# Substitutions in a minibinder against an Arm DNA-binding domain

The target was an Arm DNA-binding domain-containing protein from Tateyamaria sp.

Target sequence: MALHKLTDAKARNFKGTGKIGDGGGLWLVSQESGAKQWFARISIQGKRREIGLGGYPVVTLEMARRFALEARRVAKEGGEALFCCCSVNGGF

Starting binder sequence: SEEEEVALIIALALARAIIRSKLPSKEEAIRLFLNIARPNFGKSPRLFRLAVRHGEEIIDYYYRNQ

Structure prediction before any mutation:
Amino acid sequence: MALHKLTDAKARNFKGTGKIGDGGGLWLVSQESGAKQWFARISIQGKRREIGLGGYPVVTLEMARRFALEARRVAKEGGEALFCCCSVNGGF
Amino acid sequence: SEEEEVALIIALALARAIIRSKLPSKEEAIRLFLNIARPNFGKSPRLFRLAVRHGEEIIDYYYRNQ
Repeated sequence: MALHKLTDAKARNFKGTGKIGDGGGLWLVSQESGAKQWFARISIQGKRREIGLGGYPVVTLEMARRFALEARRVAKEGGEALFCCCSVNGGF
Repeated sequence: SEEEEVALIIALALARAIIRSKLPSKEEAIRLFLNIARPNFGKSPRLFRLAVRHGEEIIDYYYRNQ
């Protein structure tokens, strides 16, 4: 599995219309306007979905990687992760 | 519903990632959450409100326990 293919320099210098991948489903998409956006392709409940992770450079490469990782983790855990980790009332 | 479950999964993932970034305040963390989450739900105000409610609860809980 090839991860962390991008560098800060590659993300900064990526221009034009298109997309470039970091591995693990994380992509940087550049638009004609020059705007760049992070996306994660994640399988949720057997369906491939694209999740927007915010704009470059406000969301840095490091942050985008963290977002994609957590999205993959939560998607694999499903609804149980929601009940176990985030319920204020369900915790003691 | 399937779409509500997806919305909650996205909210949890974003909130956890933001918490791990250890931003200096709850207000900054919630602002970042909203900015990232909003485009994912722009066509469904109901799903956005569900995601925001859940994500804000997670972030609030984290900062109350610091």

All structures and outcomes here were computed predictions, with nothing measured in a lab.

## E to Q at position 5, I to L at position 10, I to Y at position 36

The starting binder served as the first baseline. In its first helix, E5 hydrogen-bonded to target Q45 and I10 rested on target I51, while I36 in the second helix lay against target L53 and F67.

Predicted binding strength was far lower than the baseline's. Q5 and L10 kept the same partners, but Y36 met target V59 and M63 instead. The larger ring may have fitted poorly, although the substitutions were not tested separately.

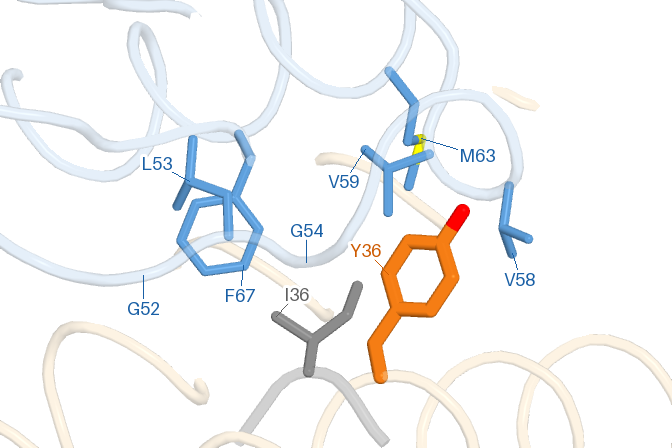
I to Y at position 36 near target L53, V59, M63 and F67, with the old side chain gray, the new one orange and target residues blue. In every panel, a dashed line is a polar contact in that particular model; the discussion ignores those that don't recur across predictions.

## I to Q at position 10, L to S at position 12, I to V at position 58

Binder I10 touched target I51, and L12 covered target V74 and L82. I58, in the binder's third helix, had no lasting contact.

The variant's modelled grip was much looser, and it could not be placed reliably on the target. Making two hydrophobic contact residues polar probably removed much of the benefit of burying them.

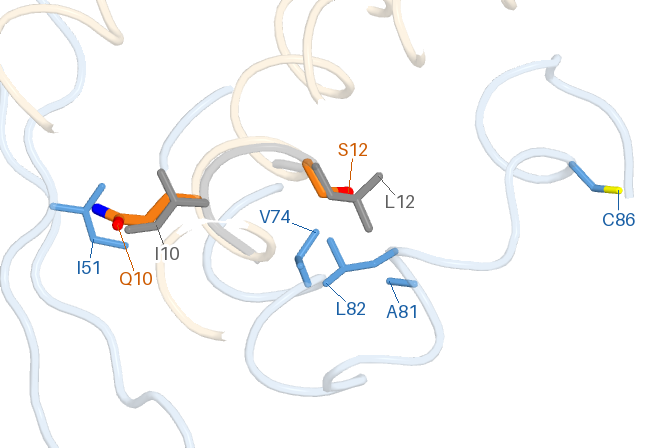
L to S at position 12 and I to Q at position 10, with target I51, V74 and L82.

## L to Y at position 12, A to G at position 17, I to V at position 18

Along the binder's first helix, L12 contacted target V74 and L82, A17 met target R66, F67 and E70, and I18 leaned on F67.

Modelled in complex with the target, this variant was seemingly a stronger binder, and it became the baseline. Y12 lay against target V74 and A81, G17 only grazed F67 and E70, and V18 kept F67. Binder I9 gained target Q45, while S21 lost its hydrogen bond to target R66. The ring may have covered the hydrophobic surface better, or glycine may have let the helix settle closer.

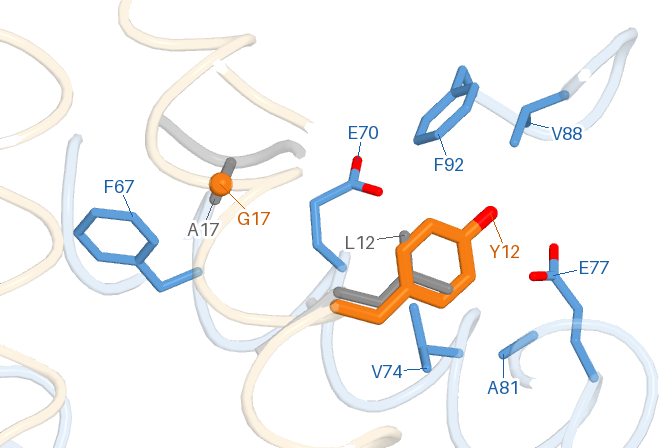
L to Y at position 12 and A to G at position 17, with target F67, E70, V74 and A81.

## E to D at position 5, I to G at position 10, R to A at position 20

Binder E5 hydrogen-bonded to target Q45 and touched L82, and I10 met target I51. R20 lay along target R66 and E70, forming a salt bridge with E70 close to the like-charged R73.

Computed binding strength fell far below the baseline's. All three shorter residues scarcely reached the target. Glycine at position 10 probably left a hydrophobic gap, despite binder L14 coming into contact with I51.

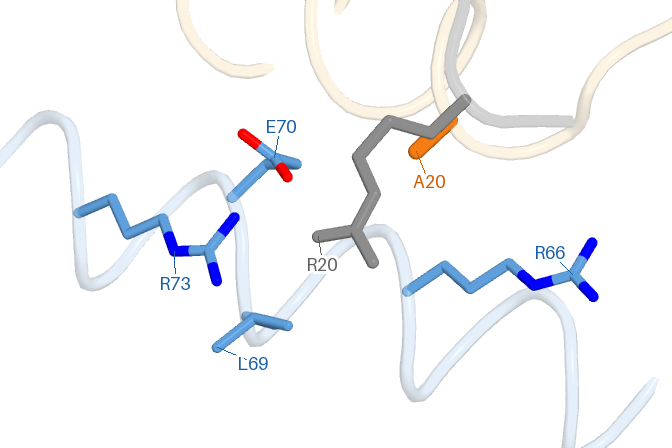
R to A at position 20, with target R66, E70 and R73.

## E to D at position 5, S to R at position 21

Binder E5 reached target Q45 and L82, whereas S21 only brushed target M63, R66 and F67.

The predicted grip was looser than before. D5 lost the hydrogen bond, and R21 settled against M63 while binder R20 lost contact with R66. Aspartate, one carbon shorter than glutamate, may have lacked the reach, though a new positive charge near R66 could also have contributed.

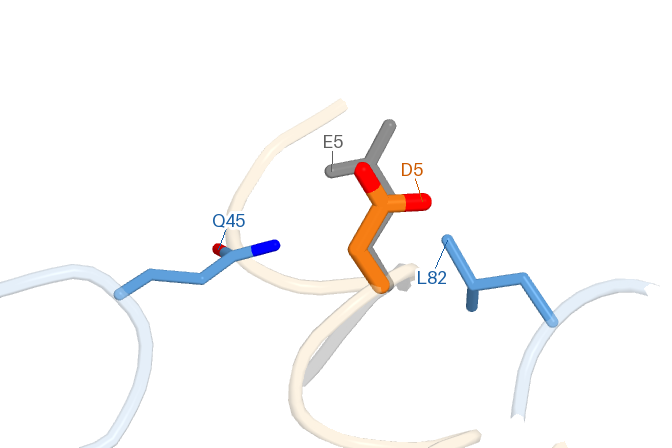
E to D at position 5, with target Q45 and L82.

## R to Y at position 16, I to A at position 36, Y to F at position 61

Binder R16 formed a salt bridge with target E70 near R73, I36 contacted target L53 and F67, and Y61 had no persistent partner.

In the model, the variant bound about as well as the baseline and was not kept. Y16 still lay against E70, A36 made only glancing contacts, and F61 stayed off the interface. Binder L14 gained target L53 and I9 gained target A75, which perhaps offset the losses here and at binder L8, I9 and A13.

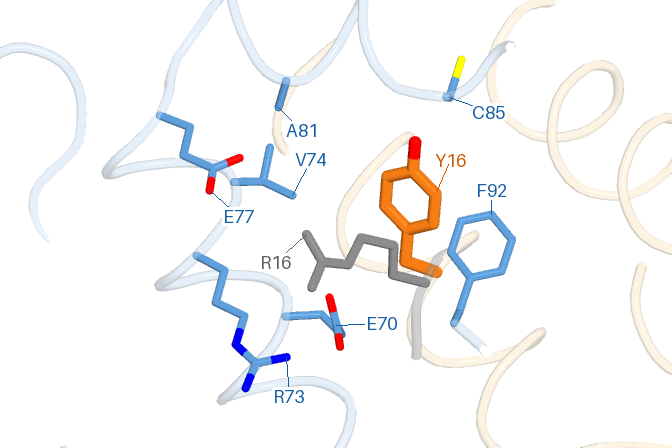
R to Y at position 16, with target E70, R73, V74 and E77.

## E to L at position 2, L to E at position 14, L to R at position 32

Binder E2 made a salt bridge with target R49. L14 skimmed target I51, G52, L53 and F67, and L32 skimmed target M63 and F67.

Predicted binding strength dropped sharply, and no dependable arrangement of the complex emerged. Charges beside this hydrophobic patch would be costly to strip of water, and losing the leucines might also have disturbed the binder's own core.

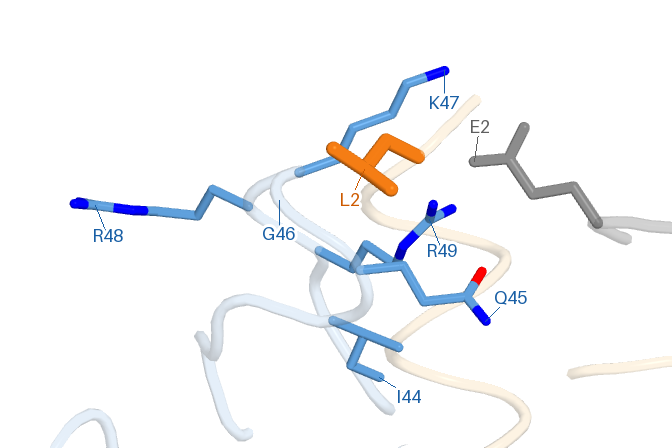
E to L at position 2, overlaid on the baseline's pose, with target K47 and R49.

## I to L at position 36, N to T at position 40

In the binder's second helix, I36 sat against target L53 and F67, and N40 lay on target G52 and hydrogen-bonded to its backbone.

The computed grip was much looser than before. L36 kept both partners, and T40 kept the hydrogen bond but no longer lay snugly on G52. Binder S21 regained its bond to target R66, while R20 lost contact there. These modest changes did not readily explain so large a decline.

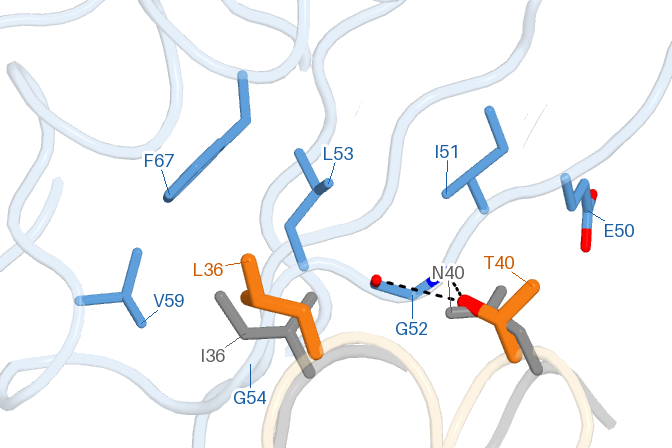
I to L at position 36 and N to T at position 40, with target G52, L53 and F67.

## V to S at position 6, I to W at position 10, S to M at position 21

Binder V6 nestled against target I44 and R49, I10 met target I51, and S21 lightly touched target M63, R66 and F67.

The modelled variant was seemingly a far weaker binder. S6 hydrogen-bonded to R49, W10 touched I51 and bonded to the target's G52 backbone, and M21 met M63. However, the binder shifted, breaking its E2 salt bridge and E5 hydrogen bond. Tryptophan's bulk may have displaced the helix, with serine giving up a useful hydrophobic contact.

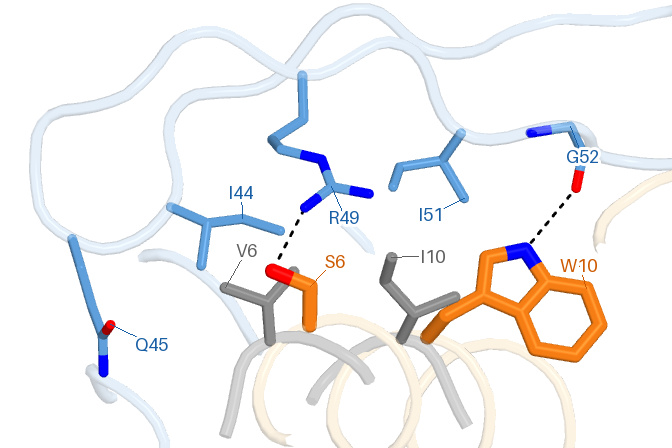
I to W at position 10 and V to S at position 6, with target I44, R49, I51 and G52.

## V to T at position 6, A to Q at position 13, H to Y at position 54

Binder V6 touched target I44 and R49, and A13 fitted against target A71 and V74. Binder H54 had no regular contact.

Binding strength was predicted to be far lower, with the binder's placement left uncertain. Alanine lets helices approach closely, so glutamine may have had no room. Threonine also put a hydroxyl where valine had offered a methyl group.

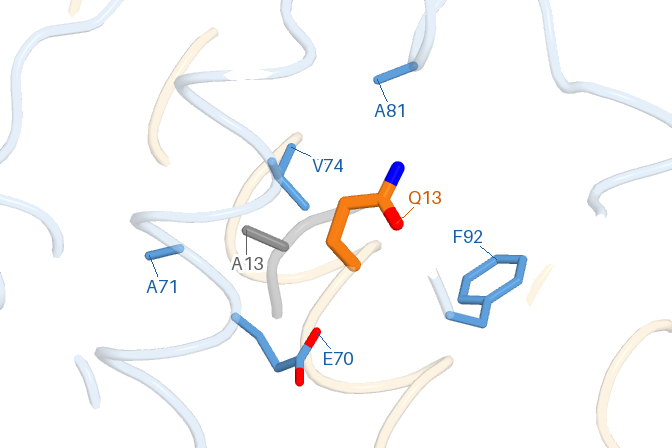
A to Q at position 13, overlaid on the baseline's pose, with target E70, A71 and V74.

## L to R at position 14, R to E at position 20

Binder L14 bordered the target's hydrophobic patch around I51 and F67, and R20 paired with target E70.

The expected grip was far looser than the baseline's. R14 hydrogen-bonded to the target's G52 backbone, and E20 touched target R66 but sat near the like-charged E70. Binder R16 and V18 lost their contacts with E70 and F67, respectively. Repulsion and a partly buried charge were both plausible causes.

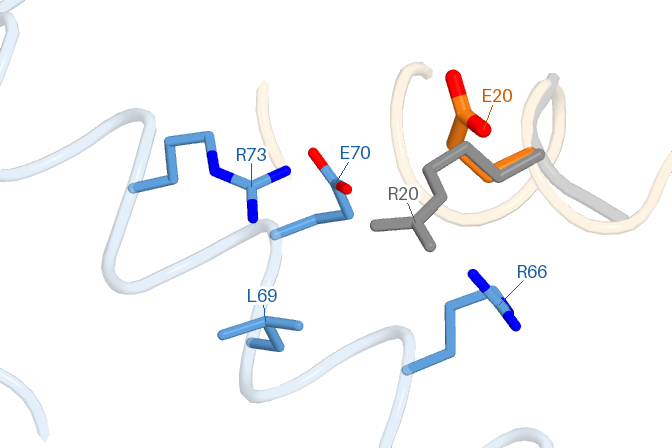
R to E at position 20, with target R66, E70 and R73.

## A to R at position 13, L to N at position 14, V to L at position 18

Binder A13 faced target A71 and V74, L14 grazed the patch around target I51, and V18 touched target F67.

This variant was modelled as a much weaker binder and found no convincing position on the target. As before, a long side chain at position 13 and a polar one at position 14 may have disrupted a close hydrophobic fit.

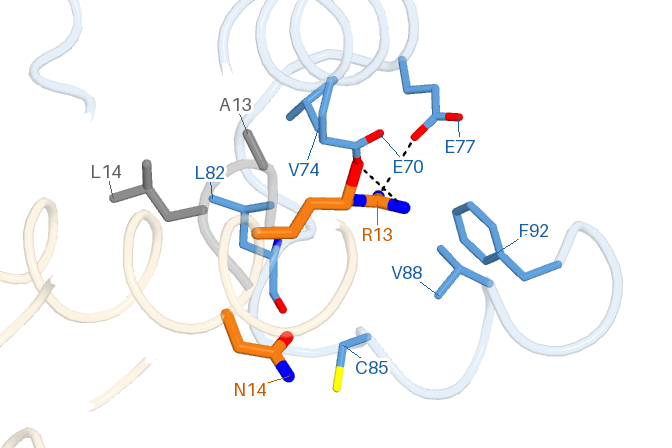
A to R at position 13 and L to N at position 14, with target E70, V74 and L82.

## E to R at position 2, R to L at position 20

Both binder residues formed salt bridges, E2 with target R49 and R20 with target E70.

Predicted binding strength was about level with the baseline, which stayed in place. R2 only brushed target Q45, and L20 rested on E70. Neither bridge therefore appeared essential. Exposed ion pairs often contribute little, and removing the positive charge near target R73 may have compensated.

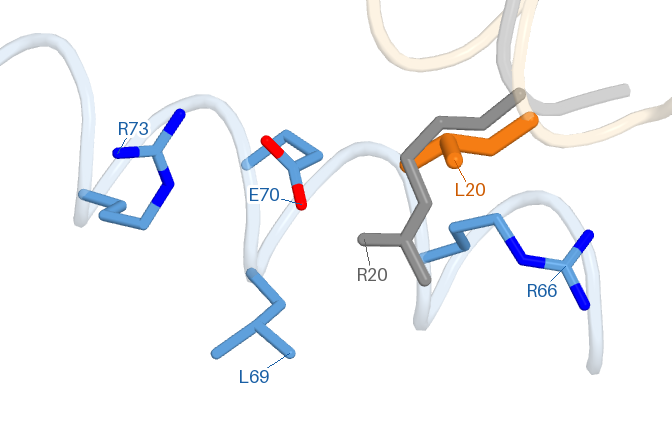
R to L at position 20, with target R66, E70 and R73.

## S to T at position 21, N to H at position 40, I to P at position 58

Binder S21 had faint contacts around target R66, N40 bonded to the target's G52 backbone, and I58 made no sustained contact.

The modelled grip loosened greatly, and no trustworthy complex was obtained. Histidine may have fitted poorly against G52, but proline, which cannot donate a backbone hydrogen bond, could equally have broken the binder's third helix.

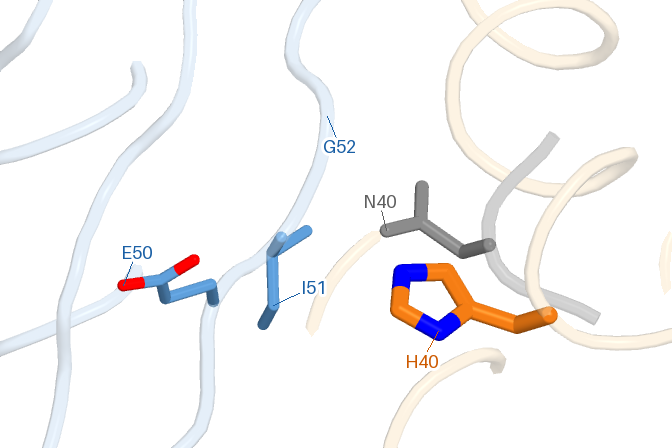
N to H at position 40, with target E50, I51 and G52.

## V to I at position 18, R to Q at position 20

Binder V18 touched target F67, while R20 lay along target R66 and paired with E70 near R73.

In the modelled complex, the variant was seemingly a stronger binder, and it became the baseline. The restored I18 kept F67, and Q20 hydrogen-bonded to E70. The binder shifted, bringing its L14 onto F67, A13 onto E70 and E5 more closely against Q45, while I9 left Q45 and A13 left V74. Neutral glutamine plausibly engaged E70 without repelling R73, though isoleucine's extra bulk may also have helped.

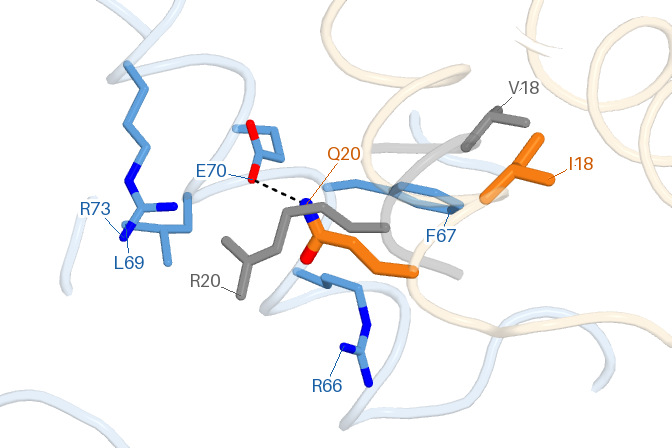
R to Q at position 20 and V to I at position 18, with target R66, F67, E70 and R73.

## Q to K at position 20, I to L at position 36, E to R at position 57

Binder Q20 bonded to target E70, I36 contacted target L53, G54, V59 and F67, and E57 had no stable partner.

Computed binding strength was about unchanged, so the baseline was retained. K20 lay along target R66 and E70, L36 kept L53 and F67, and R57 grazed target S87 as the binder shifted again. Leucine's acceptance here suggested that N to T at position 40 caused the earlier decline, although the backgrounds differed.

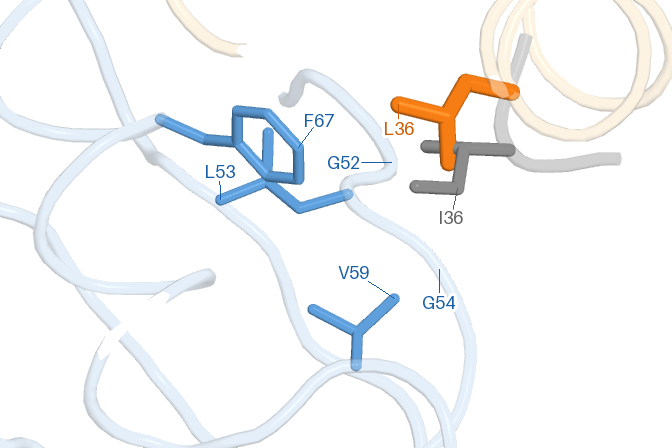
I to L at position 36, with target L53, G54, V59 and F67.

## What the predictions favor against this target

The best design carried L to Y at position 12, A to G at position 17 and R to Q at position 20. It was predicted to bind far better than the starting binder, with a confidently modelled interface.

Final binder sequence: SEEEEVALIIAYALARGIIQSKLPSKEEAIRLFLNIARPNFGKSPRLFRLAVRHGEEIIDYYYRNQ

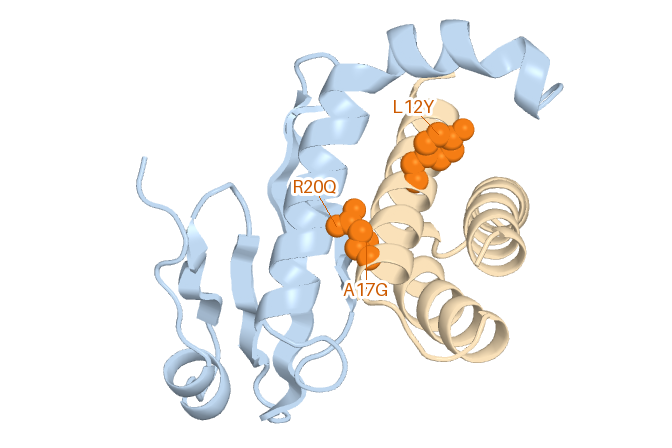
The whole final complex, with the target pale blue, the binder pale orange and side chains that differ from the start as orange spheres.

Since substitutions always came in groups, preferences at single positions remained inferences. The predictions favored a hydrophobic face on the binder's first helix: V6 and I9 against target I44, I10 against I51, I9 and Y12 against V74, and L14 and I18 against F67. Small residues suited positions 13 and 17. From the second helix, I36 covered target L53 and F67, and N40 bonded to the G52 backbone.

Around this core, the predictions favored binder E5 reaching target Q45 and a neutral Q20 bonding to target E70. The salt bridges from binder positions 2, 16 and 20 appeared replaceable. Features to avoid, judging from the variants with poorer predicted binding, were polar residues at positions 6 and 14, long side chains at 13, aspartate at 5, glutamate at 20, proline in a helix, and the tested replacements for I10 and N40.